Designing an antibody Fv against bacterial ribosomal protein bL21

Target, large ribosomal subunit protein bL21: MYAVVETGGKQYRVAPGQKVRVDRLEGELGSEVTLDHVLVVVDDNHNLTAGNPTVAGAVVSARIVEQHRERKVLVFKYAKRKRRRVKTGSRHYYTTLHIGEIRN

Starting Fv, numbered sequentially along each chain: VH: EVKLHQSGAELVNPGASVKISCKAPGYNIEKQMIEWVKQRPGHGLEWIGEILSLIGFINYNEKFKDKATFTADTSSNTAYMQLSSLTSDDSAVYYCAKDLDDYWGQGTTVTVSS VL: DIELTQSPSSMYASLGERVTITCKASQDINSYLNWFQQKPGKSPKTLIYHADKLDDGVPSRFSGSGSGQDYSLIISSLEFEDMGIYYCLQYFILPNTFGGGTKLELK

All structures and binding effects here are computed by a model, not measured.

Problem 1. With the starting design as the incumbent, how does heavy-chain F57V + light-chain F92Q fare? Solution: It underperforms badly in silico, yielding no reliable pose. Heavy-chain F57, in CDR-H2, normally covers target V4, Q11, Y12 and R13. Light-chain F92, in CDR-L3, lies against target G17 and Q18 and makes a backbone hydrogen bond to Q18. Both mutations remove a broad aromatic surface, so either could be responsible.

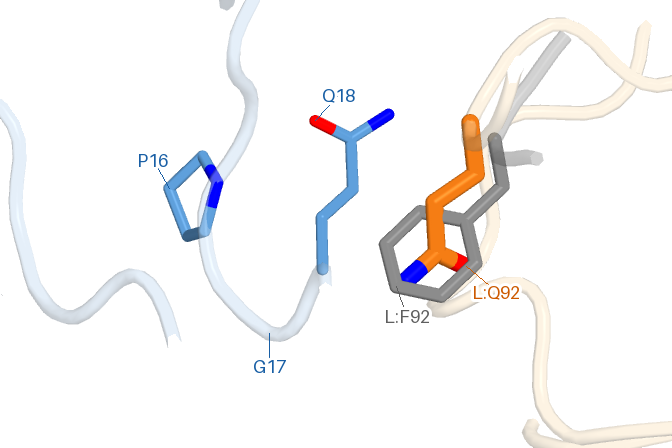
Light-chain F92Q, overlaid on the earlier pose near target P16, G17 and Q18, with the old side chain gray, the new one orange and the target blue. Each close-up shows one of several predicted models, with close polar atoms joined by dashes; the text counts only contacts that most of the models share.

Problem 2. What does heavy-chain L52F + G56W do? Solution: It is computed to be about neutral, and the incumbent stays. In CDR-H2, F52 keeps leucine's contacts with target V40 and L48 and also reaches A50, while W56, like glycine, only grazes target Q11. Light-chain L94 settles against target R13, but heavy-chain M33 loses target Y2 and heavy-chain I55 loses target V40. The extra bulk seems merely to redistribute the packing.

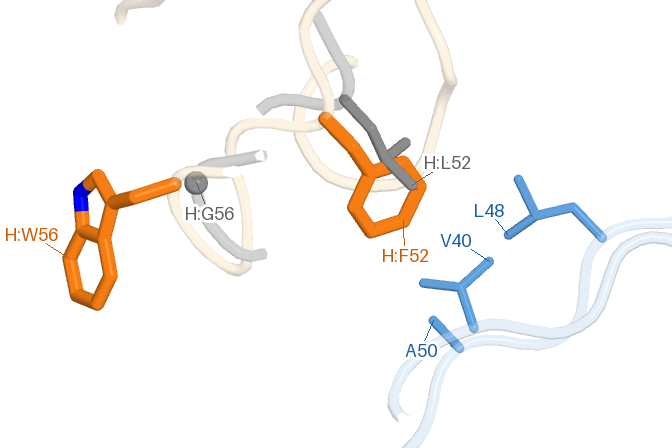
Heavy-chain L52F + G56W with target V40, L48 and A50.

Problem 3. How does heavy-chain M33W + light-chain L94W compare? Solution: The mutant is computed to be highly unfavorable, and the model cannot place it with confidence. In the incumbent, M33 of CDR-H1 rests on target Y2, and L94 of CDR-L3 just brushes target R13. A rigid indole may be too large at either site.

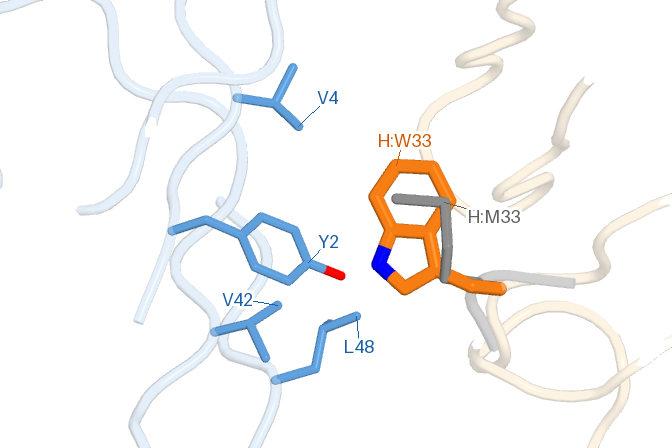
Heavy-chain M33W with target Y2, V4, V42 and L48.

Problem 4. What follows from heavy-chain E50L + light-chain F92W? Solution: The pair underperforms severely in silico, with no dependable pose. E50, in CDR-H2, forms a salt bridge with target R13 that leucine cannot make. Losing this charge partner is a plausible cause, though the larger ring at light-chain 92 could also fit poorly against target G17 and Q18.

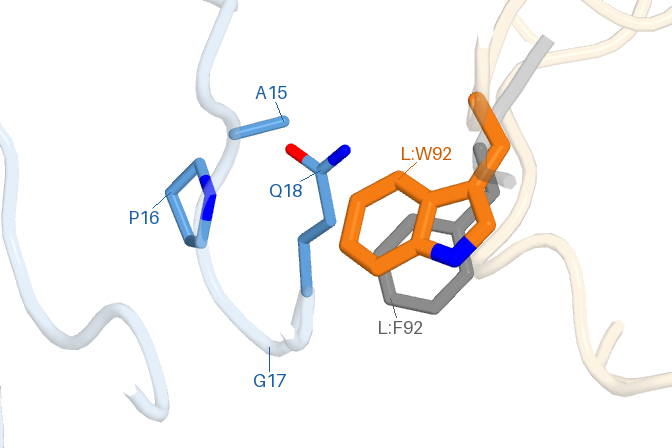
Light-chain F92W with target A15, P16, G17 and Q18.

Problem 5. What is the effect of heavy-chain F57W + light-chain Y32Q? Solution: It is computed to be very unfavorable, and the docking becomes uncertain. Tryptophan keeps heavy-chain 57 aromatic but may not fit the space by target V4, Q11, Y12 and R13. Glutamine removes the CDR-L1 ring that rests on target A15. Their effects cannot be separated.

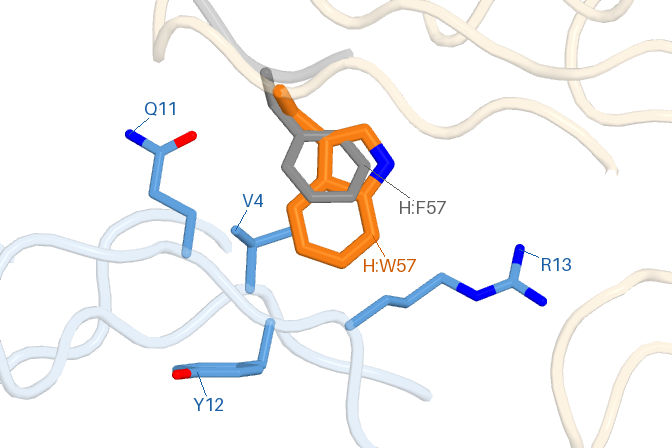
Heavy-chain F57W, overlaid on the earlier pose, with target V4, Q11, Y12 and R13.

Problem 6. How does heavy-chain L52F + light-chain F92H perform? Solution: It underperforms by a wide margin in silico and gives no trustworthy pose. L52F was tolerated in mutant 2, albeit alongside G56W, so suspicion falls mainly on F92H. A smaller, more polar ring may cover target G17 and Q18 less well than phenylalanine.

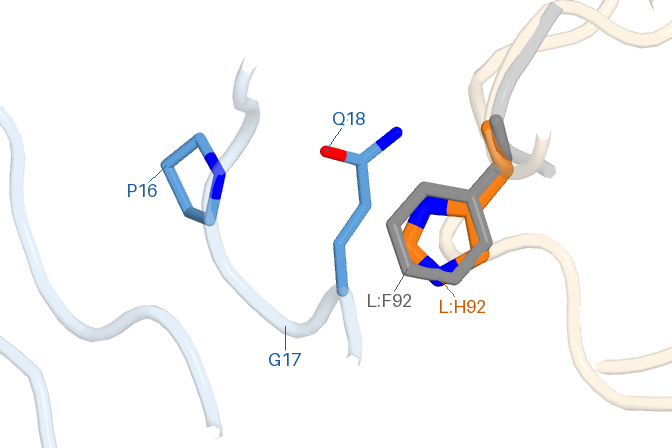
Light-chain F92H, overlaid on the earlier pose, with target P16, G17 and Q18.

Problem 7. What happens with heavy-chain L52S + light-chain Y32I? Solution: The change is computed to be strongly unfavorable, leaving the pose unresolved. Serine is small and polar, probably a poor match for the hydrophobic target V40 and L48 that leucine covers. Isoleucine also replaces the flat ring on target A15 with a branched side chain, so the blame may be shared.

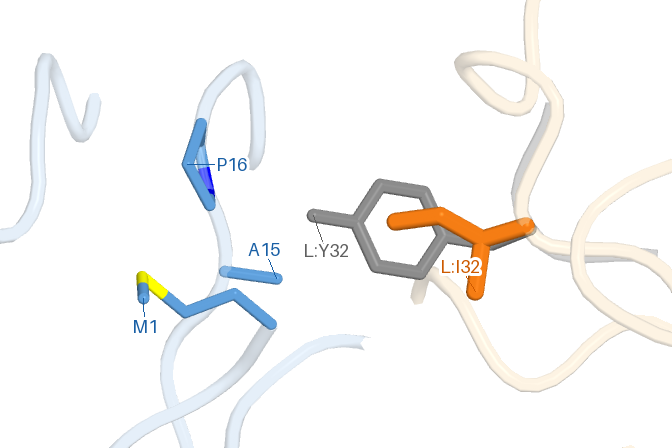
Light-chain Y32I, overlaid on the earlier pose, with target M1, A15 and P16.

Problem 8. How does heavy-chain K31R + light-chain L94F fare? Solution: It outperforms by a wide margin in silico and becomes the incumbent. In CDR-H1, lysine hardly reaches target L48, whereas arginine hydrogen-bonds to its backbone. F94 packs against target R13, which leucine only brushed, and aromatic faces generally suit arginine's flat, charged end. Heavy-chain E35 gains a salt bridge to R13 and heavy-chain D99 engages target H46, while light-chain N96 loses its hydrogen bond to R13. Either mutation, or both, may drive the gain.

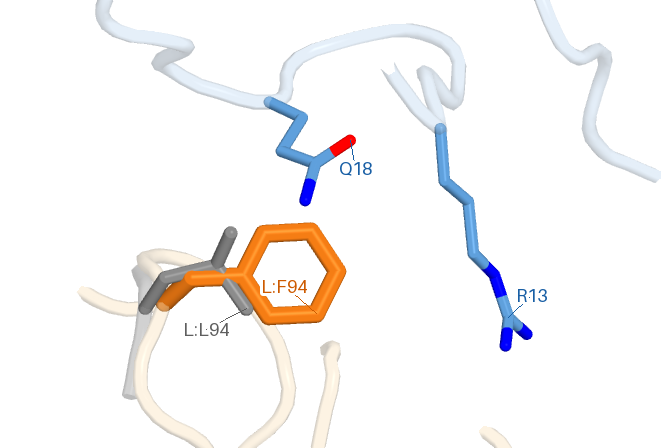
Light-chain L94F with target R13 and Q18, the old binder overlaid on the new pose.

Problem 9. What does heavy-chain L54Y + D101E do? Solution: It is computed to be highly unfavorable. Both original residues sit at the fringe of the interface. Y54, in CDR-H2, now packs against target A50 and G51 and bonds to the G51 backbone, while E101, in CDR-H3, hydrogen-bonds to target H46. However, the pose shifts. Despite new light-chain contacts, heavy-chain R31, M33 and E35 lose their links to target L48, Y2 and R13, respectively. The longer side chains apparently gain edge contacts at the expense of more valuable ones.

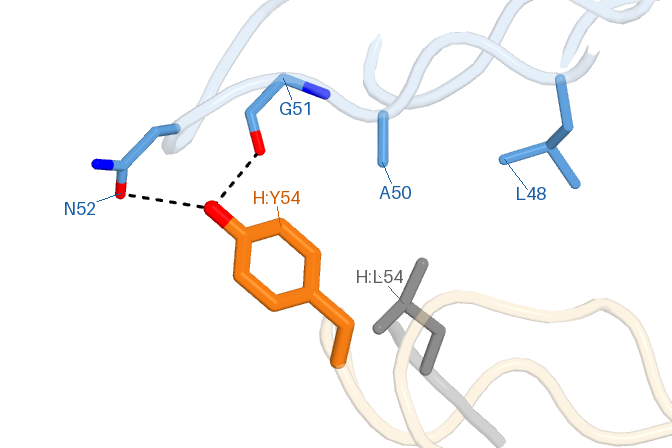
Heavy-chain L54Y with target L48, A50, G51 and N52.

Problem 10. How does heavy-chain R31L + light-chain N30L compare? Solution: The mutant underperforms sharply in silico. Leucine at heavy-chain 31 cannot make arginine's hydrogen bond to the target L48 backbone and scarcely touches that residue. In CDR-L1, L30 packs against target G17, which asparagine only skims. The lost bond is a plausible explanation, although N30L may carry its own cost.

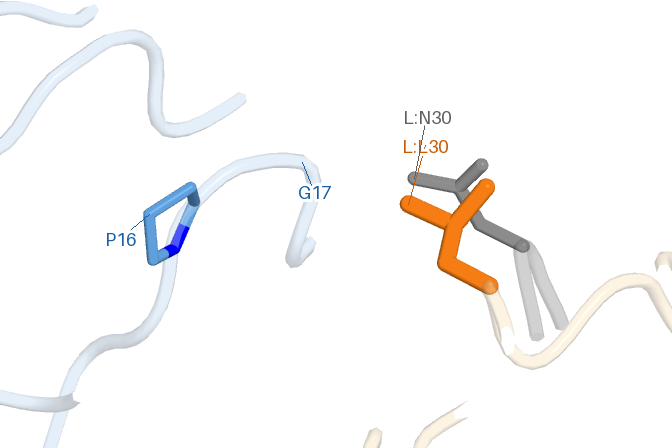
Light-chain N30L with target P16 and G17.

Problem 11. What follows from heavy-chain D102Q + light-chain N96W? Solution: The pair is computed to be favorable and is carried forward. N96, in CDR-L3, no longer has a stable target contact, but tryptophan there packs against target R13. Q102, in CDR-H3, rests on target H46, which aspartate hardly reaches. Heavy-chain D99 lets go of H46, and light-chain F92 loses a contact with target K19. A further aromatic face beside R13 may well help, though its share is not isolated.

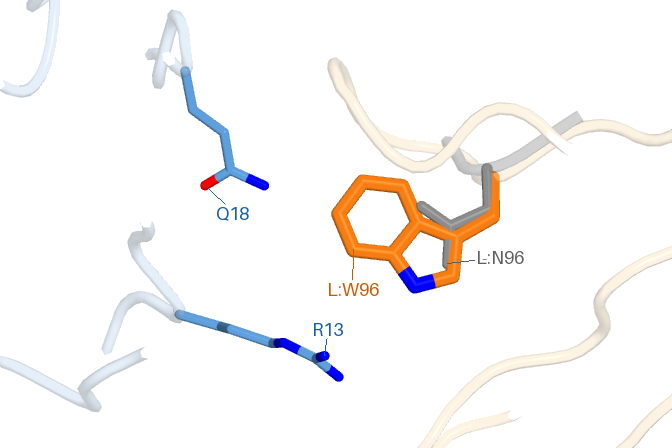
Light-chain N96W with target R13 and Q18.

Problem 12. What is the effect of heavy-chain F57N + light-chain N30L? Solution: It underperforms the incumbent in silico. N57 still touches target V4 and hydrogen-bonds to Q11, but gives up the ring's packing on Q11, Y12 and R13. Light-chain L30 again rests on target G17. A small amide seems a poor substitute for a broad ring, though N30L, shared with mutant 10, remains a suspect.

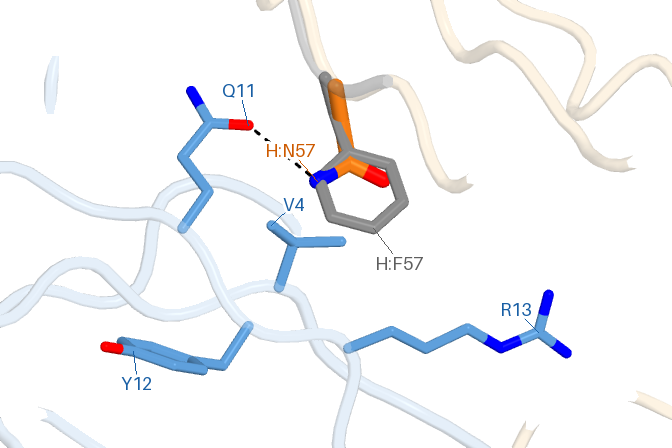
Heavy-chain F57N with target V4, Q11, Y12 and R13.

Problem 13. How does heavy-chain F57Y + L100N perform? Solution: It outperforms in silico and takes over as the incumbent. Y57 loses contact with target Y12 but keeps the packing on V4, Q11 and R13 and a backbone hydrogen bond to Q11. In CDR-H3, N100 hydrogen-bonds to target R13, where leucine had no consistent contact. Heavy-chain D99 trades its bond to target Y2 for packing on H46, which heavy-chain Q102 leaves. The new polar partner for R13 is a plausible, unproven source of the gain.

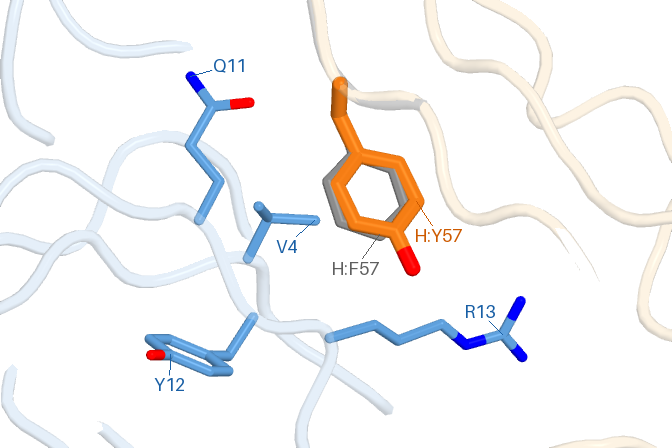
Heavy-chain F57Y with target V4, Q11, Y12 and R13.

Problem 14. What happens with light-chain Y32R + F94H? Solution: The mutant performs on a par in silico and is not adopted. R32 loses tyrosine's packing on target A15 and its hydrogen bond to the P16 backbone, but light-chain N30 picks up a bond to that backbone, perhaps compensating. H94 still packs against target R13, suggesting that a smaller ring can serve there.

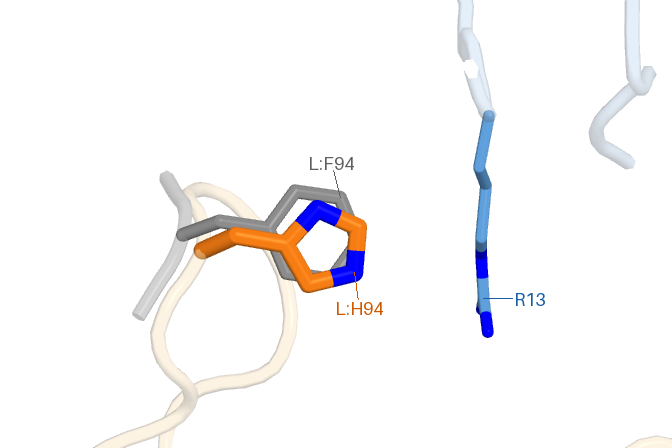
Light-chain F94H with target R13.

Problem 15. How does heavy-chain M33E + D99S fare? Solution: It is computed to be strongly unfavorable. E33 replaces methionine's packing on target Y2 with a hydrogen bond and adds a salt bridge to target R13. S99, in CDR-H3, touches target H46 as aspartate does. The contacts do not explain the drop, though burying another carboxylate near heavy-chain E35 and E50 could be costly.

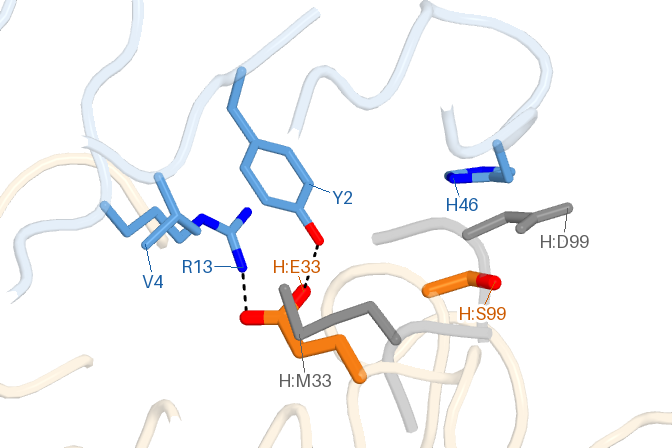
Heavy-chain M33E + D99S with target Y2, V4, R13 and H46.

The best design overall is mutant 13, carrying heavy-chain K31R + F57Y + L100N + D102Q and light-chain L94F + N96W. It far outperforms the start in silico, with a confidently predicted interface.

Final sequence: VH: EVKLHQSGAELVNPGASVKISCKAPGYNIERQMIEWVKQRPGHGLEWIGEILSLIGYINYNEKFKDKATFTADTSSNTAYMQLSSLTSDDSAVYYCAKDNDQYWGQGTTVTVSS VL: DIELTQSPSSMYASLGERVTITCKASQDINSYLNWFQQKPGKSPKTLIYHADKLDDGVPSRFSGSGSGQDYSLIISSLEFEDMGIYYCLQYFIFPWTFGGGTKLELK

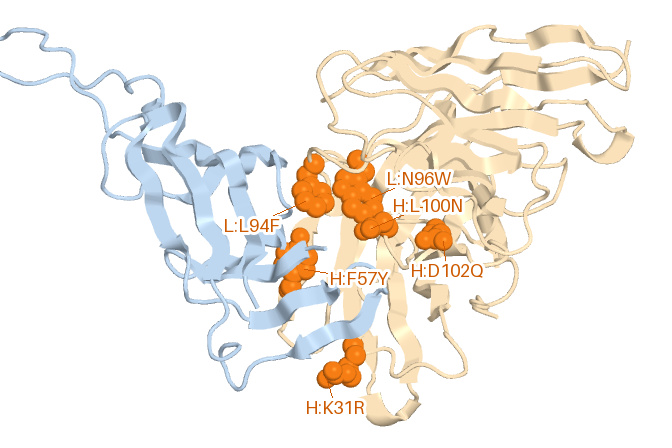
The final complex, with the target pale blue, the binder pale orange and side chains that differ from the start as orange spheres.

The predictions favor a binder that surrounds target R13 with complementary chemistry: acids at heavy-chain 35 and 50, a hydrogen-bonding amide at heavy-chain 100, and rings at light-chain 94 and 96. Every improvement adds a contact to this arginine.

On the neighboring surface, they favor phenylalanine or tyrosine at heavy-chain 57 over target V4 and Q11, and hydrophobic side chains at heavy-chain 33, 52 and 55 against target Y2, V4, L39, V40 and L48. Arginine at heavy-chain 31 reaches the target L48 backbone, and phenylalanine at light-chain 92 covers target G17 and Q18. Light-chain 32 appears to allow some variation.

The predictions argue against removing the heavy-chain E50 charge, replacing light-chain F92, shrinking heavy-chain 52 or 57, putting tryptophan at heavy-chain 33 or 57, adding an acid at heavy-chain 33, and lengthening edge residues in ways that shift the pose. Because every mutation is tested in a pair, these preferences for single positions remain inferences.